# Mutating a nanobody against a putative transcriptional regulator

The target is a putative transcriptional regulator from the Terrabacteria group, or possibly one domain of it.

Target sequence: MRELFHPTAEQMCLSTVLNALGDPTRLQIIKNLAHQEETTCACCNIDLTKSALSHHFKVLRESGIINVRIEGKQRFMSIRYDELDARFPGLLESVIRSI

Starting nanobody, numbered sequentially along the chain: EVQLVESGGGVVQPGRSLRLSCAASGFSFEFRVMHWVRQAPGKGLEWIGYIRSEDNTDYNPSLKSLVTISRDDSTNTLYLQMNSLRAEDTAIYYCAKQKGGGRITTDVDYFDYWGKGTLVTVSS

Structure prediction before any mutation:
Amino acid sequence: MRELFHPTAEQMCLSTVLNALGDPTRLQIIKNLAHQEETTCACCNIDLTKSALSHHFKVLRESGIINVRIEGKQRFMSIRYDELDARFPGLLESVIRSI
Amino acid sequence: EVQLVESGGGVVQPGRSLRLSCAASGFSFEFRVMHWVRQAPGKGLEWIGYIRSEDNTDYNPSLKSLVTISRDDSTNTLYLQMNSLRAEDTAIYYCAKQKGGGRITTDVDYFDYWGKGTLVTVSS
């Protein structure tokens, strides 16, 4: 079974996080996930091809912003609030407020 | 340093209402799931309810008609409104923060920070 890469808090890099957030589609994904528990719905509301969506989720996951858990055929996505806040206090919350 | 400080407890007569507060500091309060839990003398913990936002709350079914949870993100404060208090509502009331990154749960093992609690005594 293939395991998805998720950086630890110590592996998170500010420039990588900021680069991941510097895209309108990825900001919309984050907006869709804000205020929600773990969900499969983040991808259903974005009008892009599967390959384009997969790229955006990969960028967000590998930056450390989201967790992706695979269960069967479904991918469950959630924001890593506590880990990001521990590493970069208040950063993500400020971004979400500005979307 | 994460801190949760409950206040507003005390002695109240049966049938009265009481509002408890929980002041949060040391973490980004916005977007976090917060819970109220109580423990009556000699009893285990009883989950009261959670709030993520005004439109995302839920309650223990046995308490739903008696309690309302709200929050003010501008003051980092969590509230518990209790109505028509009874002797069986005598308990220590705790606010708690849920660990992030997952589904909302009533499993207290997933609550990583707790306040010291505030005592509510319902007595005639």

All structures here, and all verdicts on whether a mutation strengthens, weakens or maintains binding, are computed rather than measured.

## Round 1: E30R/K99R

The nanobody mutations E30R in CDR1 and K99R in CDR3 are together predicted to impair binding. Originally, E30 forms a salt bridge with R97 on a target helix, while K99 only grazes target D82. The variant cannot be placed reliably, so its contacts are unknown. Putting a positive charge opposite R97 is a plausible cause, although this round cannot separate the two mutations. Both are dropped.

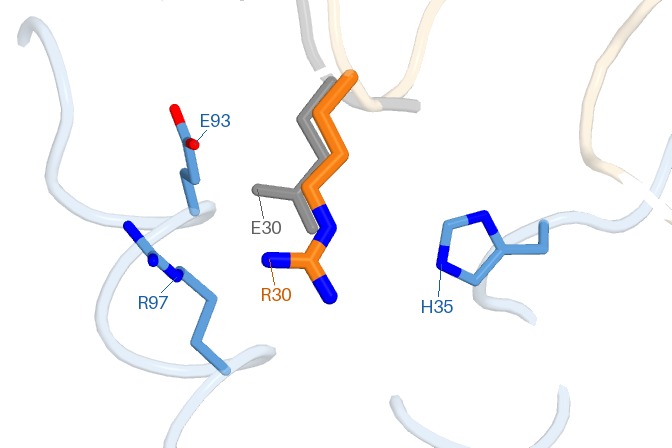
E30R, with the old side chain in gray, the new one in orange, and target H35, E93 and R97 in blue. Dashes in these pictures mark polar contacts in a single prediction; the text follows the consensus of the predictions, so the two can differ.

## Round 2: V33A

Predicted binding is essentially unchanged by V33A in CDR1. Neither valine nor the smaller alanine touches the target consistently. Elsewhere, binder N56 gains a hydrogen bond to the backbone of target H35, while binder R52, G101 and R103 lose polar links to target Q36, S78 and E38, respectively. These shifts bring no evident advantage, and the starting design stays.

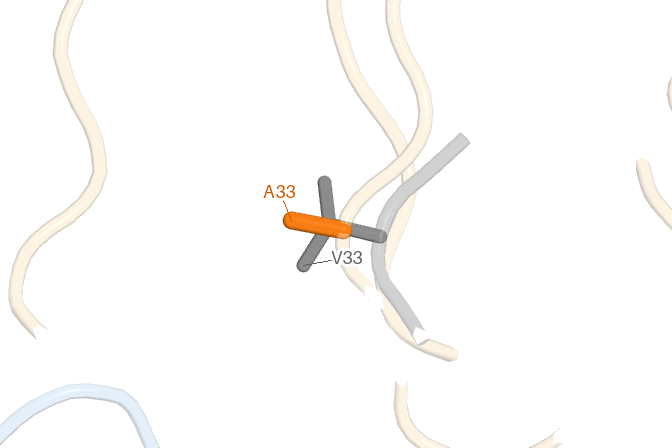
V33A, with no target residue near enough to be drawn.

## Round 3: E30R/Q98N

With E30R joined by Q98N in CDR3, the nanobody is predicted to bind more weakly than the starting design. Q98 makes only marginal contact with target D82, and asparagine offers the same amide on a shorter side chain. No dependable model of the complex emerges. Suspicion falls on E30R, which this variant shares with round 1, but Q98N may also contribute. Neither is kept.

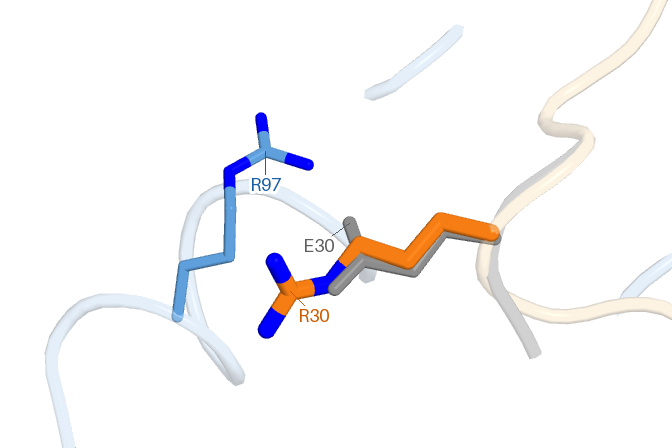
E30R near target R97, with the variant laid onto the earlier design's pose.

## Round 4: E30R

On its own, E30R ranks lower than the starting design and is discarded. The variant's position on the target is uncertain, but the charge reversal is evidently enough to do harm in this setting. The likely reason is that attraction between binder E30 and target R97 gives way to repulsion between two arginines.

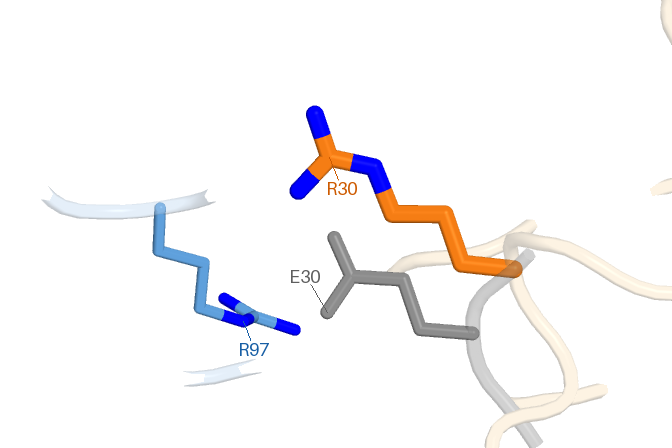
E30R beside target R97.

## Round 5: E30A/G102S

Predicted binding is weaker with E30A/G102S, so the starting design remains in place. Alanine cannot form the salt bridge that E30 makes with target R97. In CDR3, G102 just brushes target E37 and E38, and serine would add bulk and restrict the loop's backbone. Either mutation could be responsible, and there is no trustworthy structure to help decide.

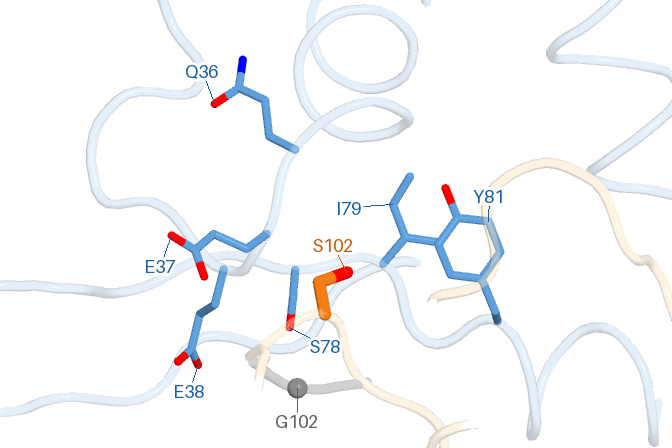
G102S among target Q36, E37, E38, S78, I79 and Y81.

## Round 6: F27S/S28R

Changing two CDR1 neighbors, F27S/S28R, is predicted to impair binding. F27 has little contact with target D85, but S28 hydrogen bonds to it through both backbone and side chain, and also rests against target E93. The variant has no clear binding geometry. Arginine may be too large to replace that serine, or losing the phenylalanine ring may unsettle the loop. Neither mutation goes forward.

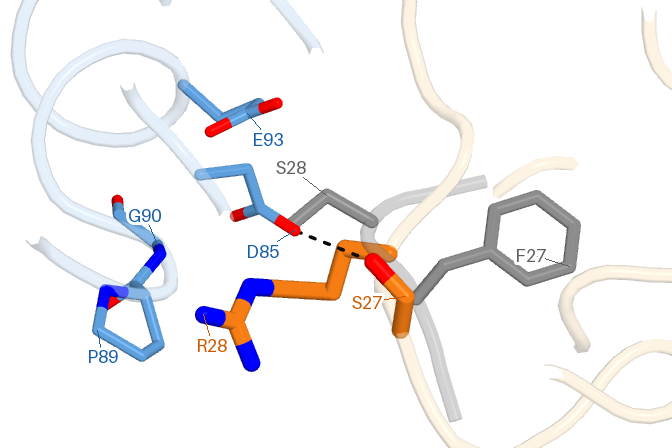
F27S/S28R with target D85, P89, G90 and E93.

## Round 7: E30R/R52T

With E30R joined by R52T in CDR2, the nanobody is predicted to bind more tightly, making this the best design so far. R52 originally lies against target H35 and Q36 and hydrogen bonds to the Q36 backbone. T52 makes no lasting contact, but its neighbors now engage target H35: S53 through a hydrogen bond and E54 through packing.

There are costs in CDR1. Position 30 exchanges its salt bridge with target R97 for a close approach of like charges. Binder S28 and R32 lose their contacts with target E93, and R32 also loses a hydrogen bond to the backbone of target Y81.

Since E30R alone ranks lower in round 4, R52T accounts for the turnaround. The shorter threonine probably lets CDR2 settle around H35, showing how a residue can help without touching the target itself.

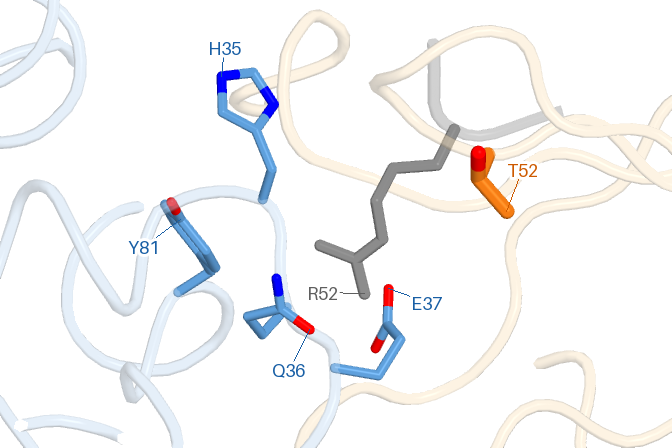
R52T with target H35, Q36, E37 and Y81.

## Round 8: R30N/G101A

R30N/G101A ranks far lower than the best design so far and is set aside. Asparagine removes the positive charge near target R97, which would not obviously hurt. In CDR3, G101 skims target E37, E38 and S78, where even an added methyl group might crowd the surface or alter the turn. That remains a guess, because the mutations come together and the complex cannot be modelled with confidence.

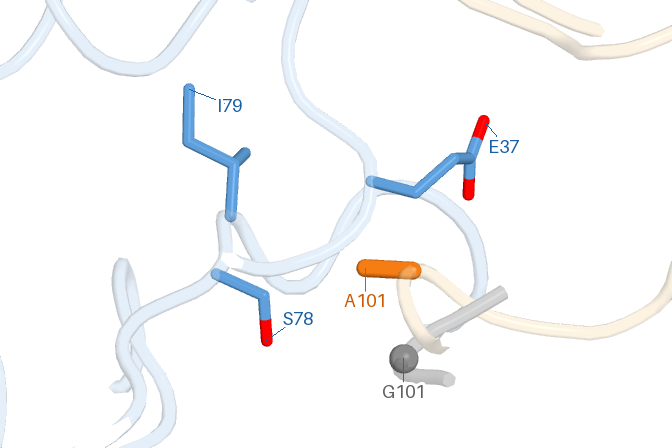
G101A near target E37, S78 and I79, with the variant laid onto the earlier design's pose.

## Round 9: R32Y/K97R

Predicted binding is much weaker after R32Y/K97R. In the best design so far, R32 in CDR1 and K97 in CDR3 both form salt bridges with target D82, and R32 also leans on target Y81. Tyrosine removes one positive charge, while arginine changes the shape and reach of the other. The variant finds no convincing placement, so disrupted pairing with D82 is only an inference. Both mutations are dropped.

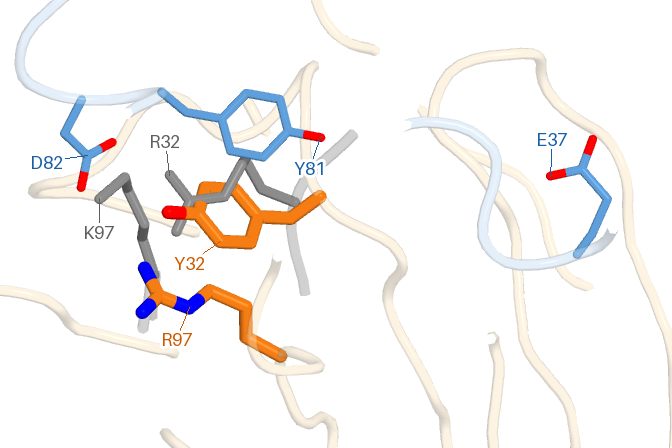
R32Y/K97R with target E37, Y81 and D82.

## Round 10: D112N

D112N in CDR3 is predicted to improve binding and is carried forward. Binder D112 holds a negative charge close to that of target D82. Asparagine is nearly the same size, but it is neutral and donates a hydrogen bond to D82. Turning a repulsion into a favorable contact seems to outweigh the accompanying loss of the salt bridge between binder R32 and D82.

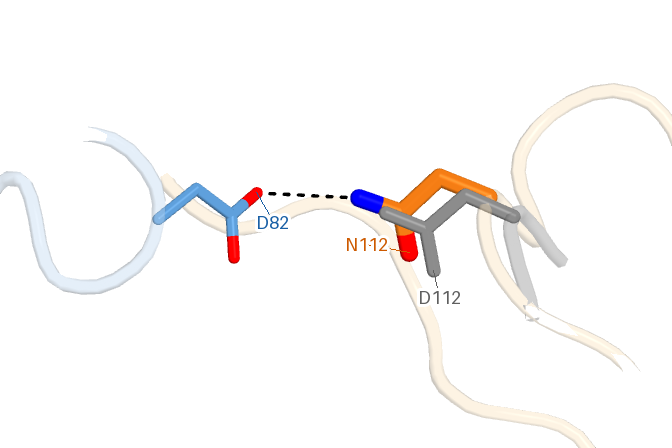
D112N beside target D82.

## Round 11: F31V

The CDR1 variant F31V is predicted to bind far more weakly than the best design so far. The phenylalanine ring spans target A34, H35, Y81, E93 and I96. Valine still reaches A34, Y81 and I96, but loses H35 and E93. Binder R32 and G101 recover their links to target D82 and S78, yet these do not compensate. This patch appears to need a large side chain as well as a hydrophobic one, and F31 stays.

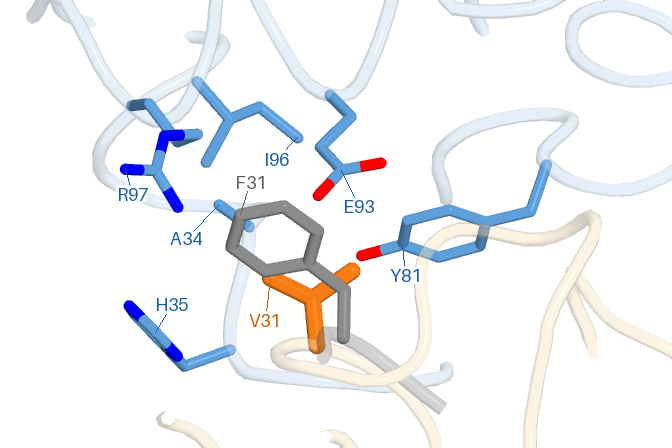
F31V surrounded by target A34, H35, Y81, E93, I96 and R97.

## Round 12: R30D/S53A

Combining R30D in CDR1 with S53A in CDR2 is predicted to impair binding severely. At this stage, R30 has only glancing contact with target H35, E93 and R97, whereas S53 hydrogen bonds to H35. Alanine lacks the hydroxyl for that bond, and aspartate might be repelled by E93. With no reliable structure for the variant, the blame cannot be divided. Neither mutation is retained.

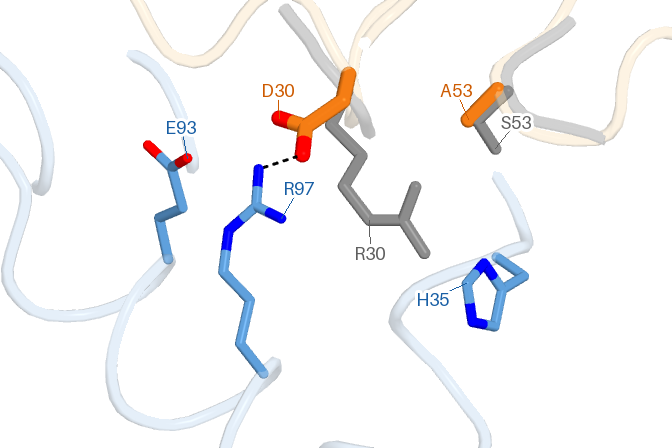
R30D/S53A with target H35, E93 and R97.

## Round 13: S28K

S28K in CDR1 ranks far lower and is rejected. Serine sits against target Y81 and holds target D85 through backbone and side-chain hydrogen bonds. Lysine might seem a natural partner for an aspartate, but the variant yields no well-defined complex. Together with round 6, this suggests that a short hydrogen-bonding side chain suits this spot better than a long, positive one.

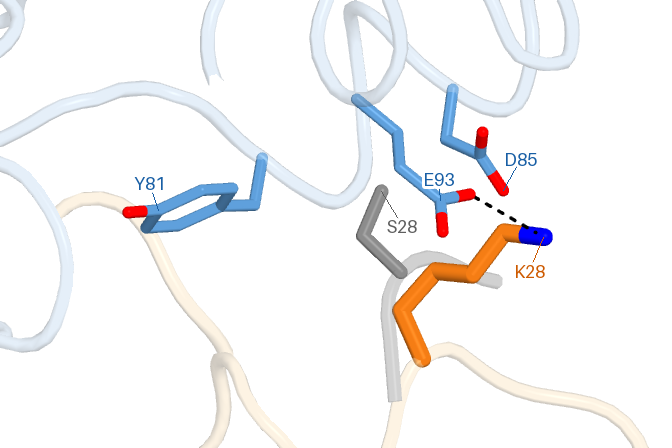
S28K near target Y81, D85 and E93.

## Round 14: V33A

V33A returns, now on top of E30R/R52T/D112N, and predicted binding is stronger. This becomes the best design so far. Unlike in round 2, position 33 lies at the interface: valine and alanine both pack against target E37 and hydrogen bond to it through their backbone.

The gains appear nearby, where binder R30 packs against target R97 and binder R32 regains its salt bridge with target D82. The smaller side chain may allow CDR1 to seat more closely. A mutation that is neutral in one design can thus matter once its surroundings change.

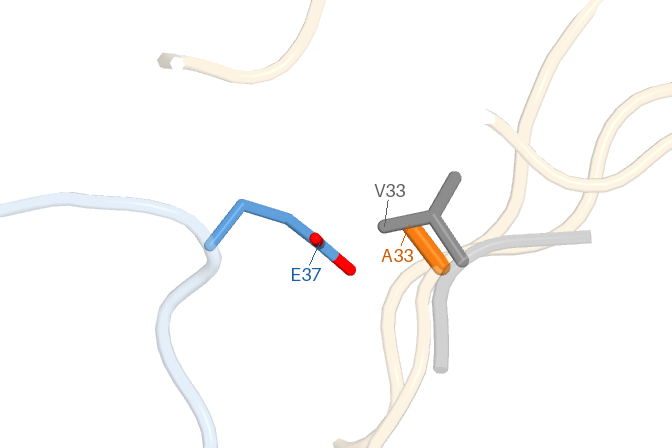
V33A beside target E37.

## Round 15: G101D

With G101D in CDR3, the nanobody is predicted to bind much more weakly, so glycine stays. G101 lightly touches target E37, E38, R69 and S78, while aspartate keeps only faint contact with E38 and S78. Binder R30 and A33 also lose their packing against target R97 and E37. A negative charge near two glutamates, or reduced backbone freedom, may shift the nanobody enough to disturb CDR1.

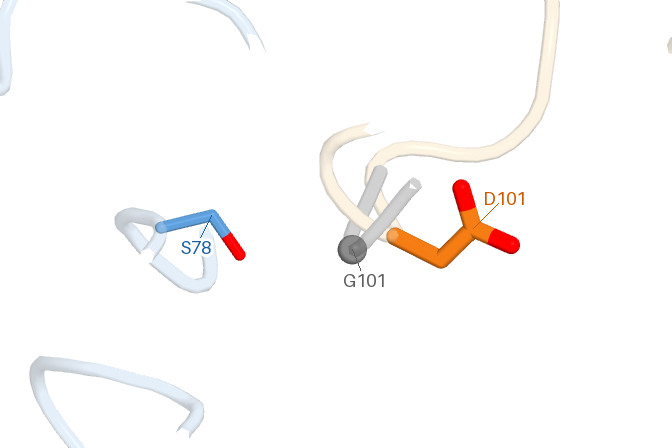
G101D beside target S78.

## Round 16: R30E

Restoring the original glutamate with R30E leaves predicted binding about the same, and the mutation is not adopted. R30 packs against target R97 despite their like charges. E30 forms a salt bridge with R97 but sits near the negative target E93. With both charges present on this helix, each side chain appears to be a compromise.

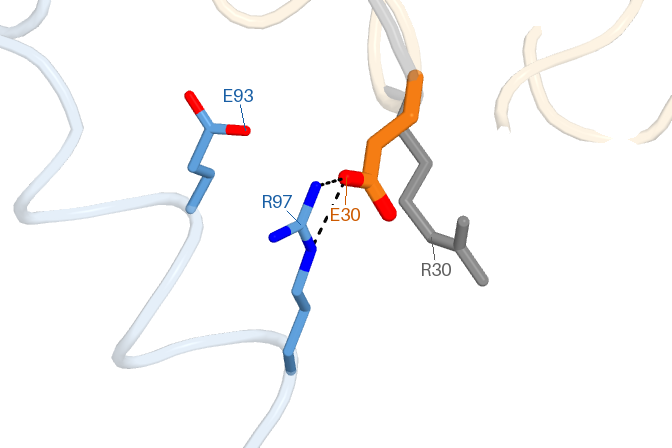
R30E with target E93 and R97.

## The resulting design

The overall best is the design from round 14, which carries E30R/V33A/R52T/D112N. It ranks far higher than the starting nanobody, although its interface is predicted with only moderate confidence.

Final sequence: EVQLVESGGGVVQPGRSLRLSCAASGFSFRFRAMHWVRQAPGKGLEWIGYITSEDNTDYNPSLKSLVTISRDDSTNTLYLQMNSLRAEDTAIYYCAKQKGGGRITTDVDYFNYWGKGTLVTVSS

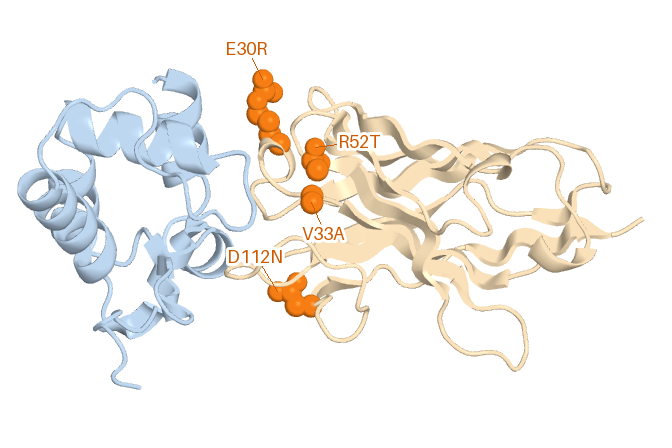
The whole final complex, with the target in pale blue, the nanobody in pale orange, and the side chains of E30R/V33A/R52T/D112N as orange spheres.

## What this target wants from a binder

In CDR1, the predictions favor a large aromatic side chain at binder position 31, covering the target patch around A34, Y81 and I96, and a small serine at 28 to hydrogen bond with target D85. Alanine is preferred to valine at 33, against target E37, once the other mutations are present. Position 30 also depends on context: glutamate beats arginine in the starting design, but the two are comparable in the final one.

Around target D82, the models favor positive charges and hydrogen-bond donors, supplied by binder R32, K97, N112 and the backbone of G100. Binder R32 and I104 also engage target E37. In CDR2, a short threonine at 52 appears to let S53 and E54 meet target H35.

The predictions argue against shrinking binder F31, putting a long basic residue at 28, or placing aspartate at 101 or 112, near the target's own acidic side chains. Glycine remains the safest choice at 101. Keeping R32, S53 and K97 also looks prudent, though each is changed only alongside another mutation.